Scientist: The target is the glycerol-3-phosphate dehydrogenase NAD-dependent N-terminal domain-containing protein from Actinomycetes.

Target sequence: MSRRVAVYGAGSWGTAFSLVLADAGCEVTLWGRRPALTKAINETRSNPDYLPDVKLPANVTATSEPAEAARGADIVVLAVSAQNARTLMEAWHVLWEPRTVFVSLMKGIELGTGRVMSEVIAETTGAGSELMGILENGSGRNFVTVTNVSFSATCLAAEIPWSWGFCLC

Starting minibinder: QNSSGKESVEYKIQILKSILRNAKGFTEDQKEKAEEIIDLVENGKYDEAEKLYEEFEISIDANEKAKEDLGPGYNPLMLIRMIREQQ

Co-folded model of the target and the binder:
Amino acid sequence: MSRRVAVYGAGSWGTAFSLVLADAGCEVTLWGRRPALTKAINETRSNPDYLPDVKLPANVTATSEPAEAARGADIVVLAVSAQNARTLMEAWHVLWEPRTVFVSLMKGIELGTGRVMSEVIAETTGAGSELMGILENGSGRNFVTVTNVSFSATCLAAEIPWSWGFCLC
Amino acid sequence: QNSSGKESVEYKIQILKSILRNAKGFTEDQKEKAEEIIDLVENGKYDEAEKLYEEFEISIDANEKAKEDLGPGYNPLMLIRMIREQQ
Repeated sequence: MSRRVAVYGAGSWGTAFSLVLADAGCEVTLWGRRPALTKAINETRSNPDYLPDVKLPANVTATSEPAEAARGADIVVLAVSAQNARTLMEAWHVLWEPRTVFVSLMKGIELGTGRVMSEVIAETTGAGSELMGILENGSGRNFVTVTNVSFSATCLAAEIPWSWGFCLC
Repeated sequence: QNSSGKESVEYKIQILKSILRNAKGFTEDQKEKAEEIIDLVENGKYDEAEKLYEEFEISIDANEKAKEDLGPGYNPLMLIRMIREQQ
């Protein structure tokens, strides 16, 4: 059975990361806030606003319902604006299972608090660092691999070289 | 799933192209750098591509319209690194 991943954020990178995961064999639900966009994604197999020239494989499904994306997901990828992350996660954390692994694609810090995204995730969900992975952009930082030790060891041994900084399928 | 390695790399390059060519808010200089990054990746010059992307990202951070077009969480550098690791 394929691993299920919820990707929250249907911008360029959230969509792109969904495609990478689907190409690796994951079943991906891509959440976007705009129903018209998620409907267009499902009907045309393309994200017309952010990735118009790339066909989405059948194992990516879009939805505007946060609970639908969470259903059955072992892994939650967060690709929303860093400035909206706390508000959204305060609303969404009840949808996720206690042992959910979080992967953050979010860039920057929360301006009002100075918190980094791992701190925002921990504060809103109660997740320890063993359930988080953070992928940094091109600022020269090392990115953090998915840190659920049991999950990471199994994924790295079975599926994708850990040199990618994550093993999701 | 290593059985689609070459196809998987080409798919990621297609994704990179779509991201870097779709932002309508790029200045002409930024469009030129975006094409340069794509060419470097296609020719396997990954060290040069990553370095140029870091410079590019600084210029994009100063361009609010370009950031809106790319949307939250964009990270073409990570995509470049994924392509590199599969070579």

Colleague: Every structure and outcome here is a computed prediction, not a laboratory measurement.

Scientist: What does K12L do in the binder's first helix?

Colleague: The modelled interaction gets weaker. Lysine lies against the target's V20, whereas leucine only grazes it. A hydrophobic residue might seem a better neighbour for valine, but lysine's longer chain probably reaches it more easily, and its charge may suit the target's acidic D23 nearby.

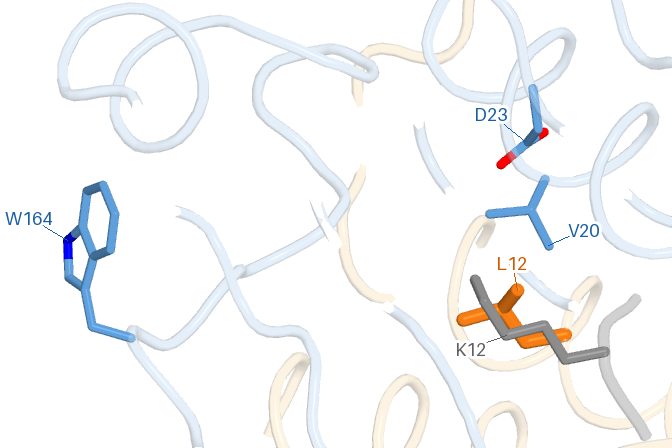
K12L beside the target's V20, D23 and W164, with the old side chain gray, the new one orange and target residues blue. The close-ups each come from a single predicted structure, whose polar contacts are dashed; only those that persist from model to model count as bonds in the text.

Scientist: What about S8D, a turn earlier in that helix?

Colleague: It is predicted to be very harmful. Serine's hydroxyl donates a hydrogen bond to the target's D23. Aspartate gives that up and sets one negative charge next to another, so repulsion probably compounds the loss.

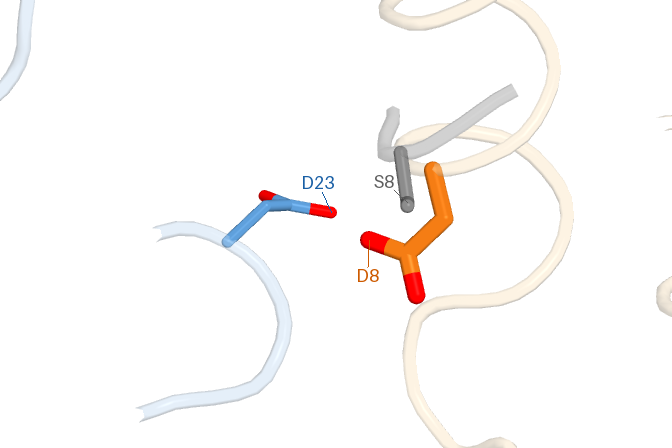
S8D with the target's D23.

Scientist: And E68F, in the fourth helix?

Colleague: That mutant scores below the incumbent. Glutamate brushes the target's Y50, but phenylalanine finds no lasting partner, and the binder adopts a different pose. An aromatic ring near a tyrosine does not guarantee that they stack.

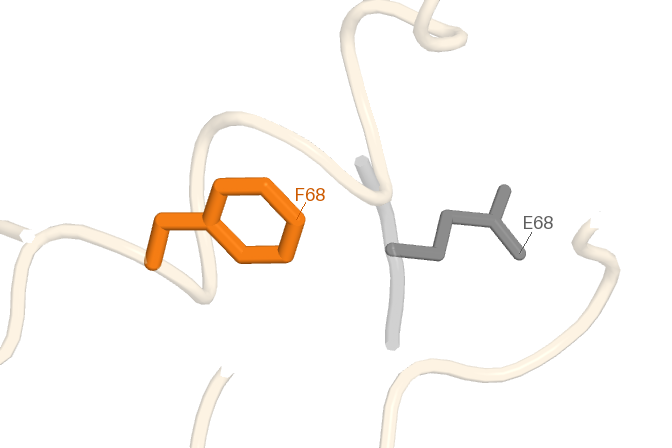
E68F, with the old binder laid onto the new pose and no target residue close enough to draw.

Scientist: How does E57Q fare in the third helix?

Colleague: The modelled interaction gets much weaker. Glutamate forms a salt bridge with the target's K107 and a hydrogen bond with its N137, while the mutant cannot be placed with confidence. Glutamine has nearly the same shape and can still hydrogen-bond, which suggests that the charge matters in this design.

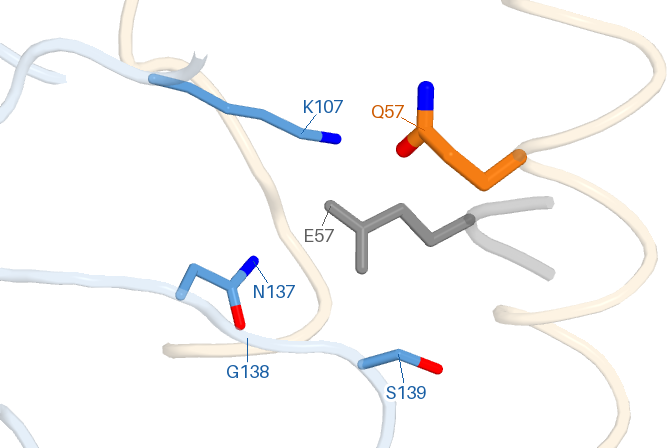
E57Q with the target's K107, N137, G138 and S139.

Scientist: What happens with Q1Y, at the binder's N-terminus?

Colleague: It is predicted to be harmless, though no help, so the incumbent stays. Glutamine skims the target's D23, A24 and G25, and tyrosine keeps no consistent contact. This end is probably too mobile to contribute much.

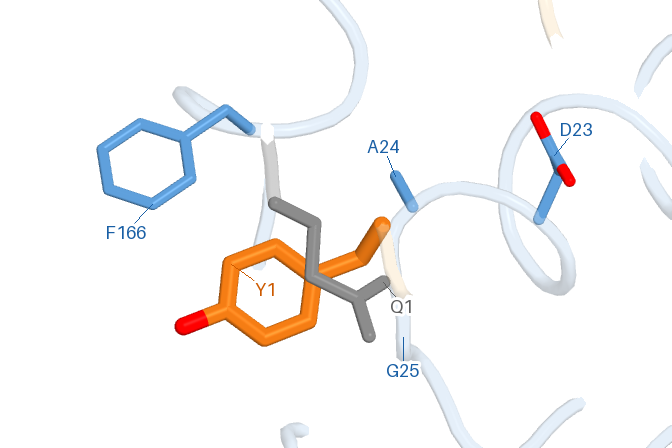
Q1Y near the target's D23, A24, G25 and F166.

Scientist: Back in the first helix, what about K12W?

Colleague: It scores below the incumbent. Tryptophan covers the target's L19 and D23 as well as V20, and the binder's I15 reaches the target's L51. However, the binder's S8 loses its hydrogen bond to D23, and its Y11 comes away from L19 and D23. The large ring seems to gain contacts at its neighbours' expense.

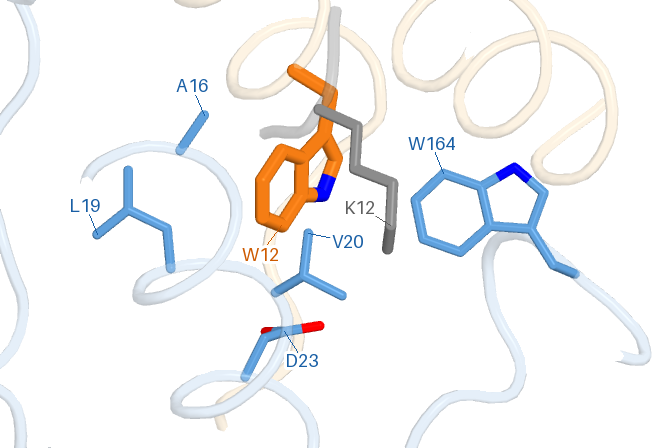
K12W with the target's A16, L19, V20, D23 and W164.

Scientist: Suppose L70V in the fourth helix comes with Q86N in the fifth.

Colleague: Together they are predicted to be very harmful, and no reliable pose emerges. In the incumbent, L70 hydrogen-bonds through its backbone to the target's S12, while Q86 has no regular partner. Valine branches close to the backbone and could disturb that geometry, but the mutations' effects cannot be separated.

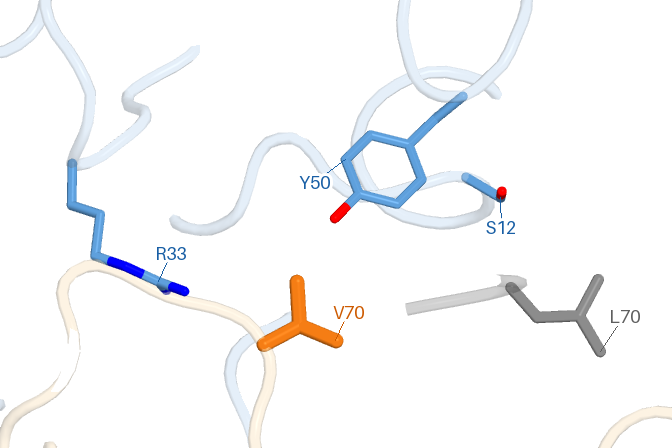
L70V, laid onto the earlier design's pose, with the target's S12, R33 and Y50.

Scientist: How about S18V in the first helix with E54S in the third?

Colleague: This mutant falls far below the incumbent, with its placement uncertain. The binder's S18 sits lightly against the target's loop from L51 to V54, and its E54 just reaches the target's G138. Such faint contacts don't explain so large a drop, and either mutation could be responsible.

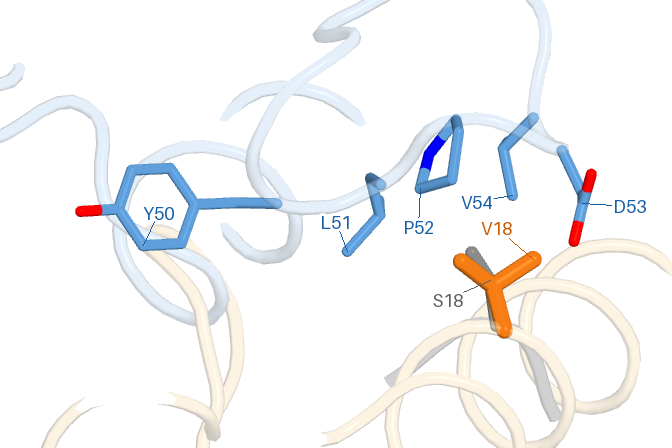
S18V, laid onto the earlier design's pose, with the target's Y50, L51, P52, D53 and V54.

Scientist: What do E7L in the first helix and M82L in the fifth do together?

Colleague: They make the modelled interaction much weaker. Methionine rests on the target's W13, F17 and V20, a hydrophobic patch that the shorter, branched leucine fails to hold. The binder's L7 does reach the target's L19 and D23, which E7 does not. But the pose shifts, breaking the bond from the binder's S8 to D23 and pulling its Y11 off D23 and V54. Gains elsewhere apparently cannot compensate, though neither mutation is isolated.

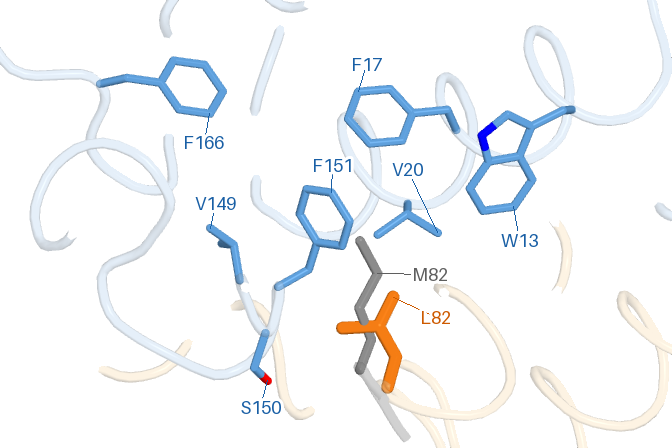
M82L with the target's W13, F17, V20, V149, S150, F151 and F166.

Scientist: And L70Q by itself?

Colleague: It is predicted to be very harmful, leaving no dependable pose. Glutamine has the same backbone groups that leucine uses to bond with the target's S12, so those bonds alone don't explain it. Leucine's side chain may hold this part of the binder in shape, a job that polar glutamine and shorter valine could both do poorly.

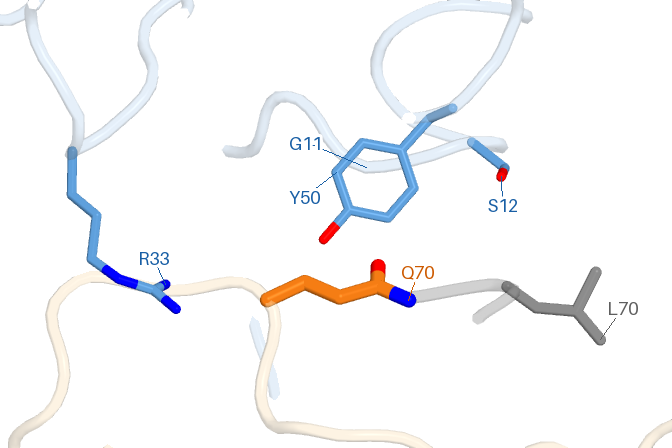
L70Q, laid onto the earlier design's pose, with the target's G11, S12, R33 and Y50.

Scientist: What comes of D69H in the fourth helix with M78F in the fifth?

Colleague: The modelled interaction gets stronger, and this mutant becomes the incumbent. Aspartate only skirts the target's S12 and Y50, whereas histidine settles against Y50. Phenylalanine keeps methionine's contacts with the target's W13 and L135 and trades F143 for F17. Both rings plausibly suit their aromatic neighbours, but neither can take the credit alone. The gain comes despite lost contacts from the binder's I15, L70 and M82 to the target's V54, S12 and F17, respectively.

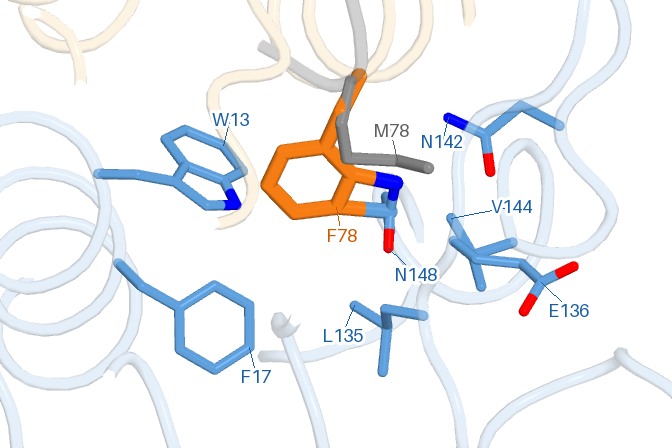
M78F with the target's W13, F17, L135, E136, N142, V144 and N148.

Scientist: On that background, what does S4G do near the start of the first helix?

Colleague: It scores level with the incumbent and is not kept. Neither serine nor glycine engages the target consistently. The binder's I15 regains the target's V54 and its S3 loses a hydrogen bond to the target's D23, with little net effect.

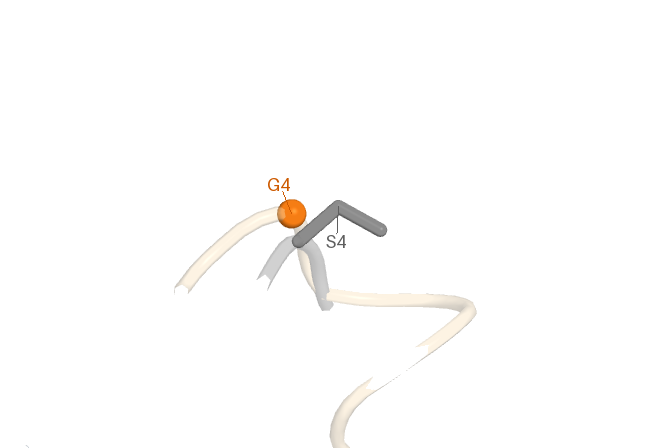
S4G, with no target residue close enough to draw.

Scientist: And K65E, in the fourth helix?

Colleague: That is predicted to be helpful, so it joins D69H and M78F in the incumbent. Neither side chain holds on to the target. Elsewhere, the backbone of the binder's Y74 hydrogen-bonds to the target's K107, and its F78 meets the target's N142 through packing and a backbone hydrogen bond, while the binder's S3 lets go of D23. The charge reversal may act indirectly, by adjusting how the binder sits.

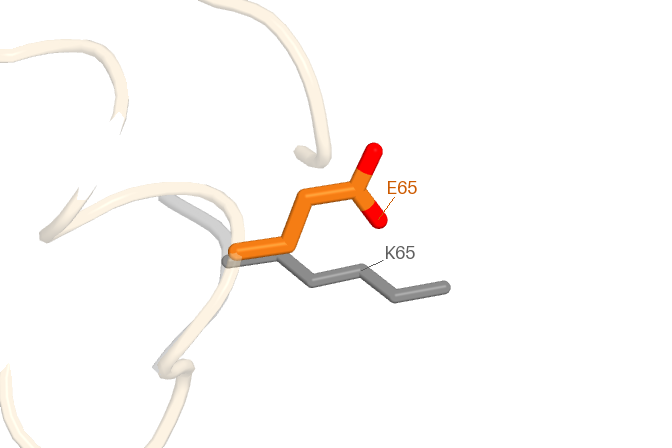
K65E, with no target residue near enough to show.

Scientist: What about combining Y11K in the first helix with L70G?

Colleague: The pair scores far below the incumbent. Tyrosine spreads across the target's L19, D23, V54 and P57 and hydrogen-bonds to the backbone of its K55. Lysine replaces all that with a salt bridge to D23. Glycine loses leucine's light contact with the target's S12 and W13, and probably loosens the backbone. The pose shifts, and the binder's I19 leaves the target's W13 and A16. Either mutation could be costly, and the salt bridge doesn't rescue them.

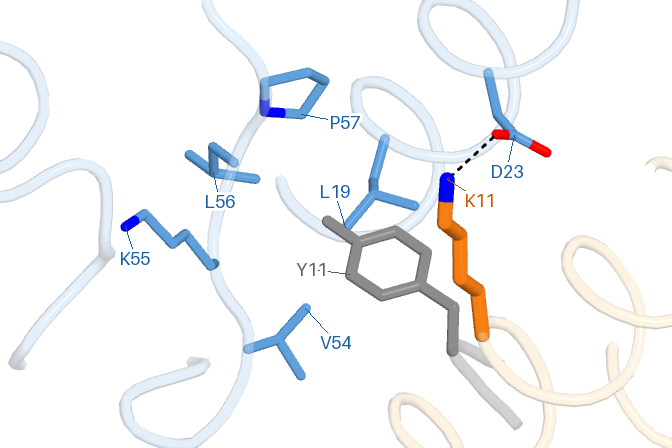
Y11K with the target's L19, D23, V54, K55, L56 and P57.

Scientist: How does K12M compare?

Colleague: The modelled interaction weakens. In this incumbent, K12 forms a salt bridge with the target's D23. Methionine is long and flexible too, but uncharged, and it only brushes the target's V20. The binder's S3 regains D23, while its I19 and F78 lose the target's A16 and N142, respectively. With leucine and tryptophan also falling short, positive charge looks like the useful feature.

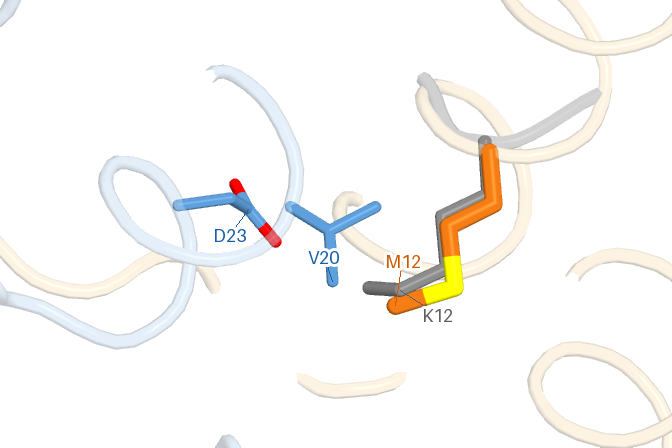
K12M with the target's V20 and D23.

Scientist: What happens with F78Y and R81W, both in the fifth helix?

Colleague: They are predicted to be harmful. Phenylalanine contacts the target's W13, L135, N142 and A153. Tyrosine keeps only L135 and adds V144, as the pose shifts. Arginine lies along the target's G140 to N142 and hydrogen-bonds to the backbone of G138 and R141, while tryptophan finds no stable partner. A hydroxyl may be unwelcome in the hydrophobic patch, and tryptophan cannot mimic arginine's bonding, but their shares of the loss are unknown.

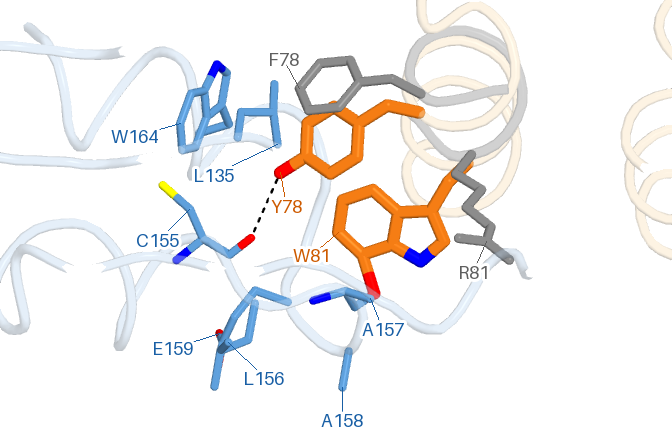
F78Y and R81W with the target's L135, C155, L156, A157, A158, E159 and W164.

Scientist: And I58P, in the third helix?

Colleague: It scores above the incumbent and is carried forward. Neither isoleucine nor proline makes lasting contact with the target. The binder's L70 gains a backbone-to-backbone hydrogen bond with the target's W13, while its L79 leaves W13 and its E57 loses the salt bridge to the target's K107. Proline often bends or ends a helix and may reposition this segment, but the contacts don't clearly explain the gain.

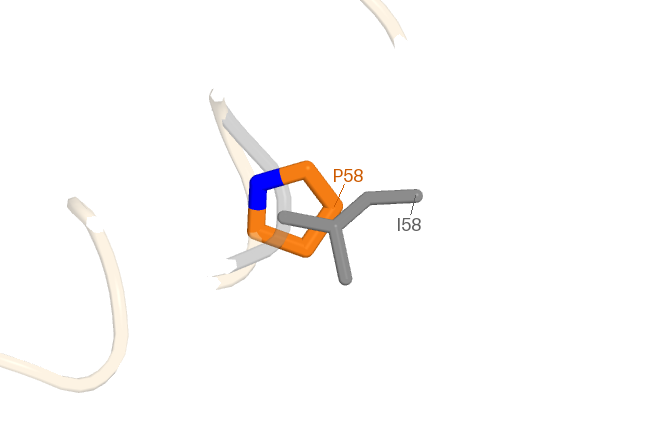
I58P, with no target residue close enough to draw.

Scientist: Which design comes out best overall?

Colleague: The one carrying I58P, K65E, D69H and M78F. It scores far above the starting design, and its interface is predicted with confidence.

Final sequence: QNSSGKESVEYKIQILKSILRNAKGFTEDQKEKAEEIIDLVENGKYDEAEKLYEEFEPSIDANEEAKEHLGPGYNPLFLIRMIREQQ

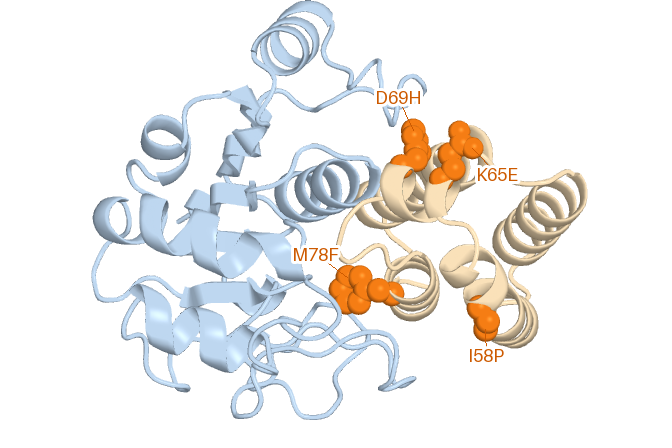
The whole final complex, with the target pale blue, the binder pale orange and side chains that differ from the start as orange spheres.

Scientist: So what does this target want from a binder?

Colleague: The predictions favor hydrophobic cover along the target's helix from W13 to V20, with polar partners at its edges. The binder's I15 and I19 cover A16, and its F78 lies against W13, F17 and L135, with M82 reaching V20. The binder's stretch from L70 to N75 meets W13 through packing and backbone hydrogen bonds, and its H69 offers a ring to the target's Y50.

For the target's D23, they favor a hydrogen-bond donor at binder position 8 and a positive charge at 12. The aromatic Y11 spans the target's L19 and V54, although its only replacement comes with another mutation.

They disfavor an acid at binder position 8, hydrophobic replacements for K12, phenylalanine at 68 and replacing L70, especially with glutamine. Glutamate is preferred to glutamine at 57, even though its salt bridge is absent from the final model. Away from direct contact, they favor proline at 58 and glutamate at 65. Above all, they argue against buying a new contact by displacing the ones around it.